A binder for this site on the Bacteroidota immunity protein Imm1 faces a mixed surface, where many acidic side chains lie among aromatic and aliphatic ones across strands, loops and a little helix. Carboxylates are costly to pull out of water, so covering the nonpolar groups without stranding the charges beside them was the chemical problem.

Target sequence: MIGAQFLIEDFKSDSNINDYKPYFLDYEANINEYSNSGYFEYKNEEGGDITLFFVAVNGKFSLRYDDNIPNSSSEPSYYSIGNPDSINQIIDAGDENMIPLGSLLDADTAWLVINEFFEHPKQKSTSIKWVNAEQLDWDGVE

Starting nanobody: QVQLVESGGGLVQAEGSLRLSCLVSGDKFSFYTMGWYRQAPGKQREFVARIFWNGYTTYADSVRGRFTISKDNSKKTLYLQMGSLQPEDTAVYYCRLASGRSYWGQGTQVTVSS

Predicted starting complex, target first:
């Protein structure tokens, strides 16, 4: 069961992934004037959650995988890598929602990762590379 | 679903100190970038300080060295410690949560008398 905070919509605790497909795969027809972000959430029965955040920029999507399951040995937050050359270039994706420029994925790739999250939320996708969010260069961002 | 409530404003003498608090309702407090903004009468709202979800902070030049932003994840509370206050710091101070859209509090008045 995957919850969703999608754009300006109220949170849904049992979301249907097909409701979100047009936004990711037909972005220009589904641009939202008031929001470009949201998240999908898996709540672990024994505590904690795993969250996949998305931010849209011009038909590309930055993803952040946050693993907050208790006793996890992994680092808690990872960004997608679309372009490693710009992964340390932090940009304003709207309303000071700061993301790595190099984290932006093509729509098809982002949608693949979102589908994998709905199917296997406890496993960070192996279809892309990820970077530990705390290892990025956040210094000097205004 | 996110609500922000500022408190701690008031009247203070120049060179004084004040601590603002912002209580956040809703999930995911520790995952968001948050900040303080202020608006003096007749002026545009301006950036004061920001704390990223990972704890990094940035400040406007006008407050660097005098103000400190911090947060307490367990209390879901953002703070602004203001020191060496001057009359030009007089404004309504707003808490902001950035999540692809802005969530703003109602604001709290800070007045610094000369």
């Amino acid at each position: 069961m995957i919850g969703a905070q999608f754009l300006i919509e109220d949170f849904k605790s049992d979301s249907n992934i097909n409701d979100y497909k047009p936004y990711f795969l037909d972005y220009e027809a589904n641009i939202n004037e008031y929001s470009n972000s949201g998240y999908f959430e898996y709540k672990n029965e024994e505590g904690g959650d795993i969250t996949l955040f998305f931010v849209a920029v011009n038909g590309k999507f930055s993803l952040r995988y946050d693993d907050n399951i208790p006793n996890s040995s992994s680092e808690p937050s990872y960004y997608s890598i679309g372009n490693p050359d710009s992964i340390n270039q932090i940009i304003d994706a709207g309303d000071e929602n700061m993301i790595p420029l190099g984290s932006l994925l093509d729509a098809d790739t982002a949608w693949l990762v979102i589908n994998e999250f709905f199917e296997h939320p406890k496993q960070k996708s192996t279809s892309i590379k990820w970077v530990n969010a705390e290892q990025l260069d956040w210094d000097g961002v205004e | 679903q996110v609500q922000l409530v500022e408190s701690g404003g008031g009247l203070v003498q120049a060179e004084g100190s004040l601590r603002l608090s912002c209580l956040v309702s809703g999930d995911k407090f520790s995952f968001y970038t948050m900040g303080w903004y202020r608006q003096a009468p007749g002026k545009q709202r301006e950036f004061v300080a920001r704390i990223f979800w990972n704890g990094y902070t940035t400040y406007a030049d006008s407050v660097r060295g005098r103000f400190t932003i911090s947060k307490d994840n367990s209390k879901k509370t953002l703070y602004l410690q203001m020191g060496s206050l001057q009359p030009e710091d007089t404004a309504v101070y707003y808490c902001r949560l950035a999540s692809g859209r802005s969530y703003w509090g109602q604001g709290t008045q800070v007045t610094v008398s000369s």

All structures and outcomes here were computed rather than measured, each effect being judged by comparing predicted interfaces. The starting nanobody could not be placed reliably on the target. All substitutions were in the binder.

## Variant 1: F52L and G100N

Carrying F52L in CDR2 and G100N in CDR3, the nanobody was predicted to bind more strongly than the start. A credible pose emerged, with L52 against target M98 and W138. Binder N100 lay against target Q5 and L7, hydrogen bonding to the L7 backbone and, through its own backbone, to S35. Either substitution might have settled the pose, and both were carried forward.

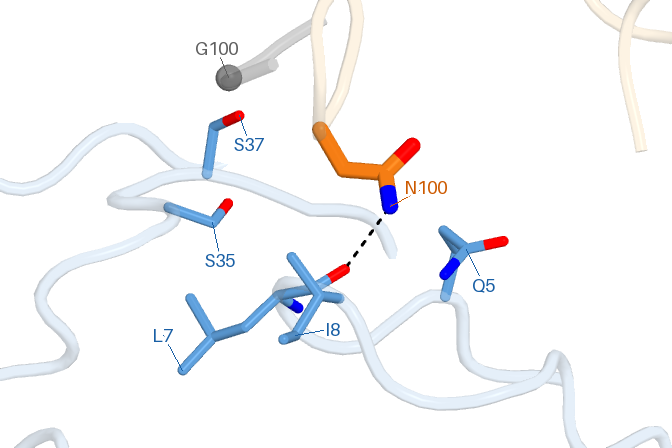
G100N is shown with the old binder laid onto the new pose, the old residue in gray, the new side chain in orange and target Q5, L7, I8, S35 and S37 in blue. Each close-up shows one of several predicted models, with close polar atoms joined by dashes; a bond that most other predictions lack is treated as absent in the text.

## Variant 2: S102N

The CDR3 substitution S102N left predicted binding about as it was. Serine had only grazed target D95, whereas asparagine rested against it and formed a hydrogen bond, and binder R96 also closed in on D95. The new bond may have merely replaced one to water. S102 was kept.

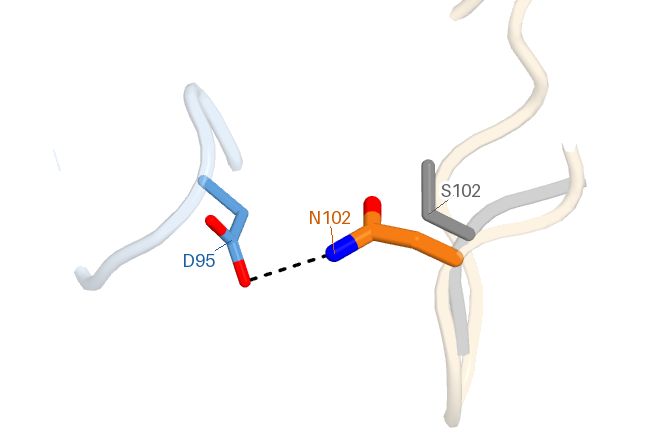
S102N is shown beside target D95.

## Variant 3: K28N and L52W

Swapped into the best design so far, K28N in CDR1 and L52W in CDR2 severely impaired predicted binding. No reliable pose remained. K28 had formed salt bridges with target E41 and D49, hydrogen bonded to T51 and lain along Y39. Asparagine lacks that charge and reach, while tryptophan may have crowded target M98 and W138. The effects could not be separated, and both substitutions were dropped.

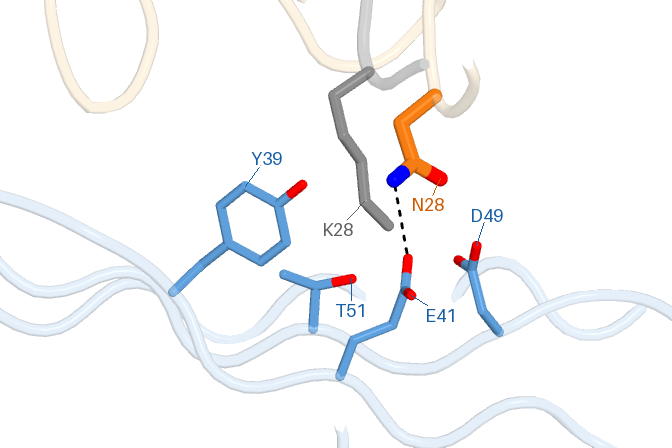
K28N is shown with target Y39, E41, D49 and T51.

## Variant 4: S102Y

For predicted binding, S102Y in CDR3 was harmful. Like asparagine, tyrosine turned a glancing contact with target D95 into close packing and a hydrogen bond, and binder R101 gained a salt bridge to target D10. These added contacts did not explain the decline. Serine stayed.

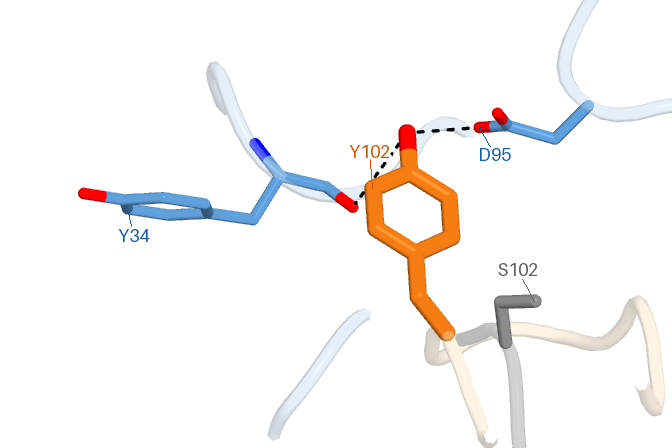
S102Y is shown near target Y34 and D95.

## Variant 5: L52A and N100I

Given L52A in CDR2 and N100I in CDR3, binding was expected to diminish. The pose again became uncertain. Alanine offered less surface than leucine to target M98 and W138, and isoleucine had no amide for the target L7 backbone. Either loss might have mattered, and neither substitution was retained.

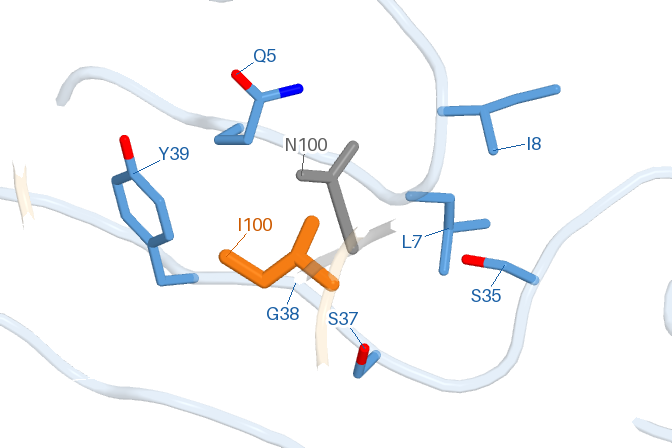
N100I is shown among target Q5, L7, I8, S35, S37, G38 and Y39.

## Variant 6: L52Y and R101K

With L52Y in CDR2 and R101K in CDR3, the nanobody was predicted to be a weaker binder than the best design so far. Y52 kept leucine's contacts with target M98 and W138 and also reached V141. Binder R101 had leaned on target I8 and hydrogen bonded to its backbone, but lysine scarcely met it. Losing the guanidinium may have outweighed the added packing, though tyrosine could also have been at fault. Both were discarded.

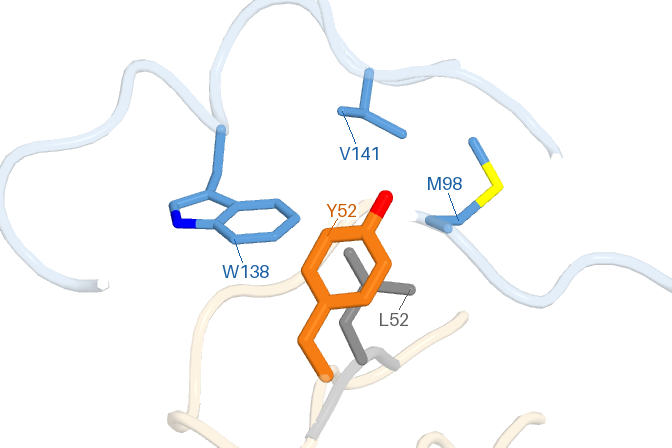
L52Y is shown with target M98, W138 and V141.

## Variant 7: S99N and N100G

The neighbouring CDR3 substitutions S99N and N100G left modelled binding essentially unchanged. Glycine gave up asparagine's hydrogen bonds and only skimmed the surface, and binder R101 lost its bond to target I8. Meanwhile, the N99 backbone bonded to target S37, binder Y56 bonded to target D139, and binder R96 settled against target E96. Gains and losses seemed to cancel, so N100 was dispensable in this context. The best design so far kept S99 and N100.

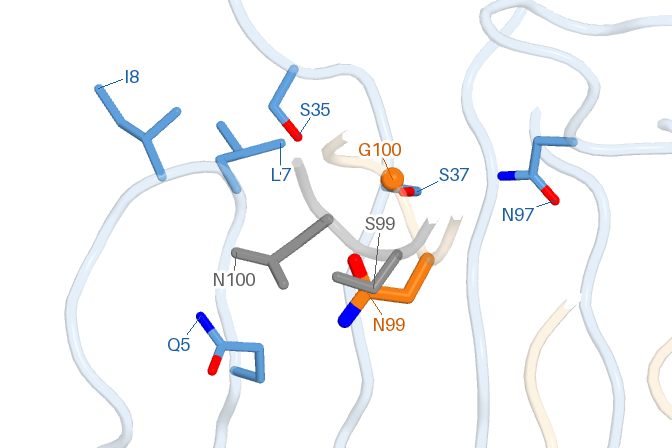
S99N and N100G are shown with target Q5, L7, I8, S35, S37 and N97.

## Variant 8: S99A

Introduced into the best design so far, S99A in CDR3 greatly boosted predicted binding. Serine had only brushed target S37, whereas alanine formed a backbone hydrogen bond to it. Binder Y32, W53 and R96 gained packing against target F53, E134 and D95, respectively. Binder F31 lost its backbone bond to target R64 and its contact with N68, and binder W53 left target S77.

A methyl group cannot hydrogen bond, so the benefit was probably indirect: removing the hydroxyl may have let the loop, and with it the whole interface, seat better. A99 was carried forward.

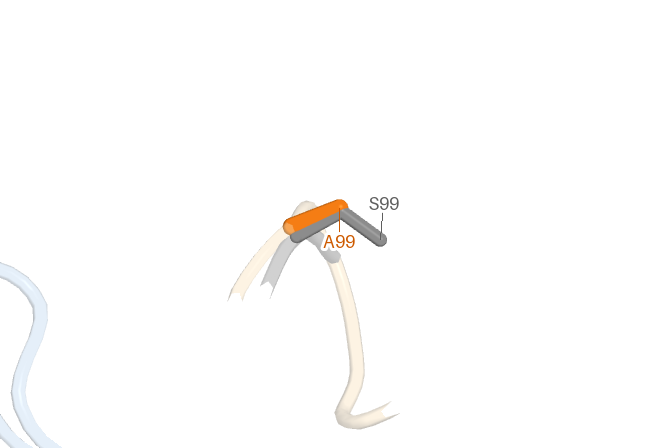
S99A is shown with no target residue close enough to be drawn.

## Variant 9: F31K and R96M

For computed binding, F31K in CDR1 together with R96M in CDR3 was detrimental. K31 preserved contact with target F53 and added a salt bridge to D66 and hydrogen bonds to R64 and N68. M96 touched target E96 but lost arginine's salt bridges to D95 and E96. Binder W53 also shifted from target E134 and W138 toward S77 and Y79. The new ion pair plausibly failed to repay the charge removed from the acidic loop. The variant was set aside.

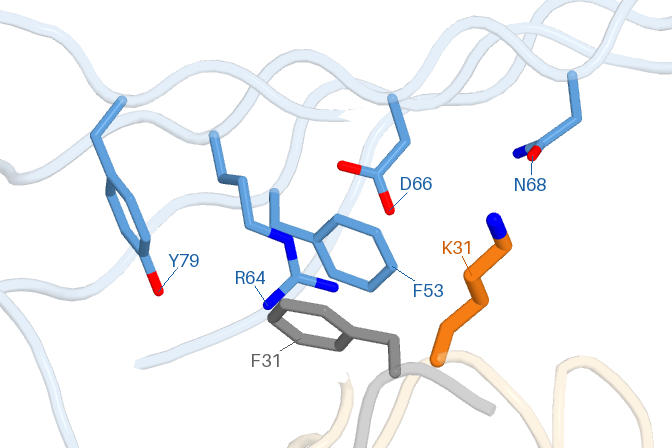
F31K is shown with target F53, R64, D66, N68 and Y79.

## Variant 10: K28T and F31W

Given K28T and F31W, both in CDR1, much weaker binding was expected. The nanobody no longer had a dependable placement. Threonine could not replace lysine's salt bridges to target E41 and D49, and tryptophan added bulk where phenylalanine had met target F53. The pose had now vanished both times K28 was replaced, suggesting an anchoring role, although it was never changed alone. Neither substitution was kept.

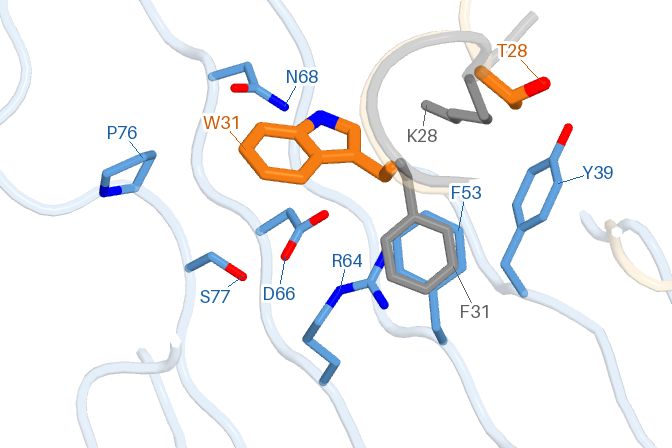
K28T and F31W are shown with target Y39, F53, R64, D66, N68, P76 and S77.

## Variant 11: Y32E

Carrying Y32E in CDR1, the nanobody was predicted to bind far more weakly. Tyrosine had rested on target F53, whereas glutamate found no lasting partner, and binder W53 moved from target E134 toward S77 and Y79. The likely costs were lost aromatic packing and a negative charge brought near an acidic surface. Y32 remained.

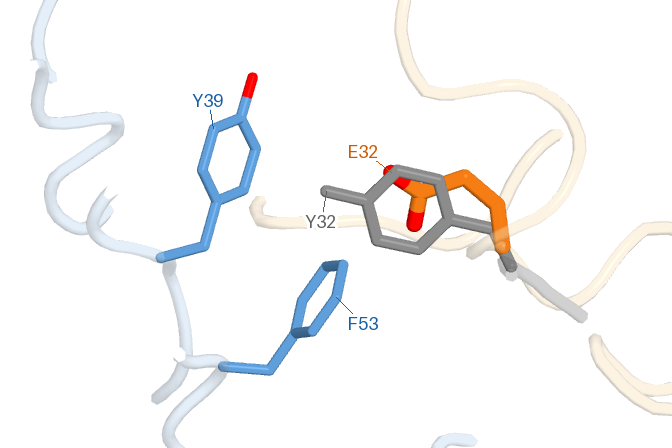
Y32E is shown beside target Y39 and F53.

## Variant 12: N100P

The CDR3 substitution N100P sharply weakened modelled binding. Proline lay against target S37, G38 and Y39, abandoning asparagine's contacts with Q5, L7 and S35. Binder A99 lost its backbone bond to target S37, and binder Y32 came away from target F53. Since glycine had been tolerated here alongside S99N, proline's rigid ring and missing backbone NH probably mattered beyond the loss of the side-chain amide. N100 was retained.

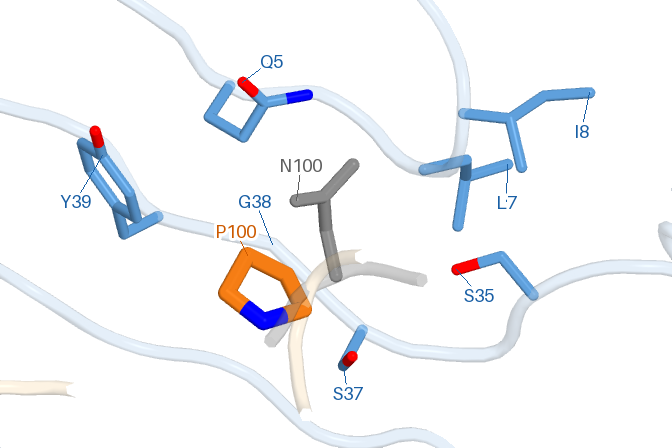
N100P is shown among target Q5, L7, I8, S35, S37, G38 and Y39.

## Variant 13: Y56H and A98S

Swapped into the best design so far, Y56H in CDR2 and A98S in CDR3 boosted predicted binding. Histidine kept tyrosine's packing against target W138, D139 and V141, but hydrogen bonded to the backbone of V141 instead of D139. Where alanine had hardly reached target D95, the S98 hydroxyl bonded to its backbone, a role that binder R96 relinquished. Binder L52 and N100 lost packing against target W138 and L7, respectively. The rearranged bonds may have had better geometry, but neither substitution could be credited alone. Both were carried forward.

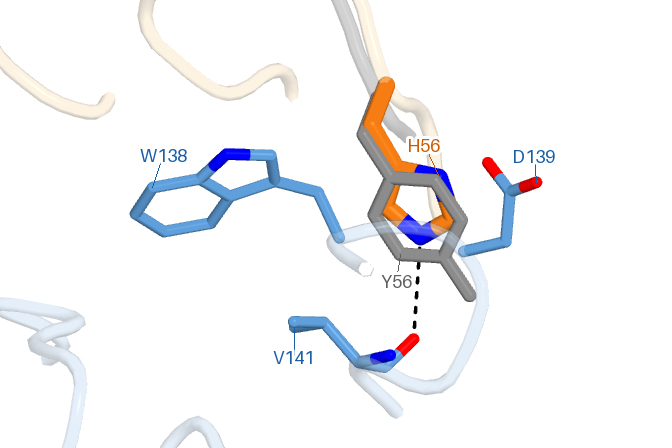
Y56H is shown with target W138, D139 and V141.

## Variant 14: T33S and S102G

For predicted binding, T33S in CDR1 with S102G in CDR3 was very harmful. T33 had hydrogen bonded to the target E96 backbone, which serine failed to do despite its hydroxyl. Position 102 remained at the fringe of target D95, while binder K28 lost packing against target T51 and F53, and binder F31 shifted toward target D66 and N68. Threonine's methyl may have oriented its hydroxyl, and glycine may have loosened CDR3. Both substitutions were rejected.

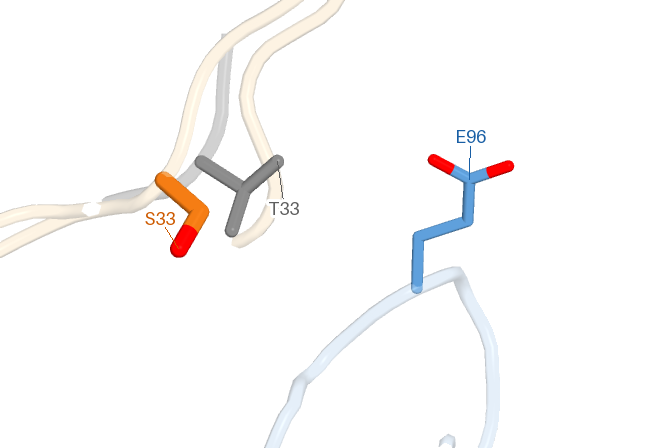
T33S is shown beside target E96.

## Variant 15: F31W and S98F

Given F31W in CDR1 and S98F in CDR3, binding was expected to fall steeply. W31 kept contact with target F53 and R64 and extended to D66 and S77. F98 covered target D95 and E96 but lost serine's hydrogen bond, and binder R96 lost its salt bridge to target E96. A nonpolar ring over carboxylates was a plausible cause, although F31W had also featured in an earlier large decline. Neither was adopted.

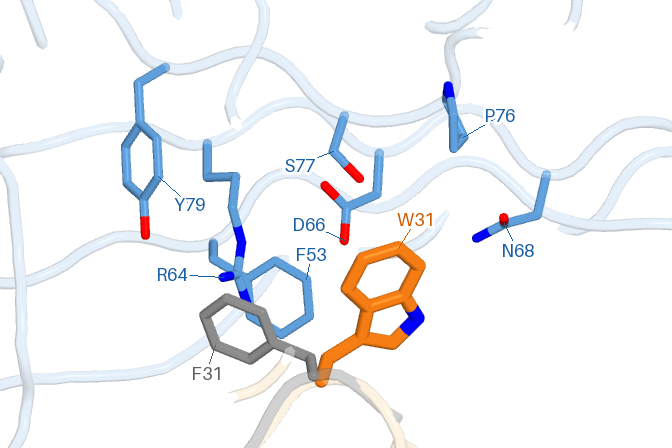
F31W is shown with target F53, R64, D66, N68, P76, S77 and Y79.

## The resulting design

Variant 13 was the best overall, carrying F52L, Y56H, A98S, S99A and G100N. Its interface was confidently modelled, and its predicted binding was far better than that of the start.

Final sequence: QVQLVESGGGLVQAEGSLRLSCLVSGDKFSFYTMGWYRQAPGKQREFVARILWNGHTTYADSVRGRFTISKDNSKKTLYLQMGSLQPEDTAVYYCRLSANRSYWGQGTQVTVSS

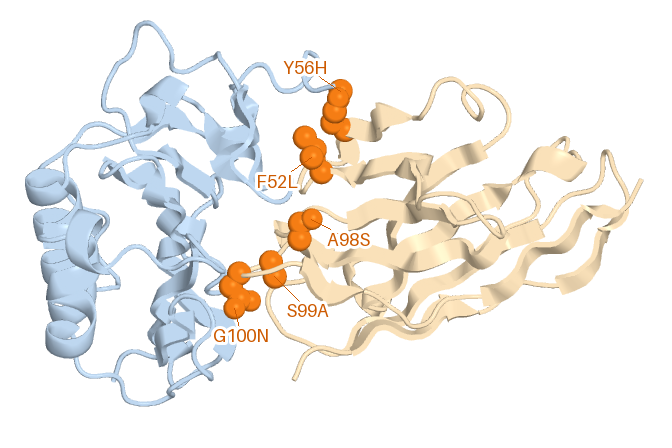
The whole final complex is shown with the target in pale blue, the binder in pale orange and the side chains that differ from the start as orange spheres.

The predictions favored long, positive side chains at the target's acidic clusters: binder K28 at target E41 and D49, binder R96 at target D95 and E96, and the unvaried binder R50 at target E96. Small hydroxyl-bearing residues, binder T33 and S98, suited the backbone of that acidic loop. Further along CDR3, alanine at 99 gave the clearest gain, and asparagine at 100 suited the target backbone at L7 and S35.

For the nonpolar patches, the predictions favored the rings of binder F31 and Y32 against target F53, with binder L52, W53, N54 and H56 gathered around target W138 and V141.

They disfavored glutamate at binder position 32, proline at 100 and tyrosine at 102. Less certainly, since these came in pairs, they argued against removing the charges at 28 or 96, enlarging 31 or 52, placing a ring at 98, or trimming T33 or R101. Extra contacts alone did not ensure better predicted binding, which tended to be best when the salt bridges, aromatic packing and backbone hydrogen bonds held together.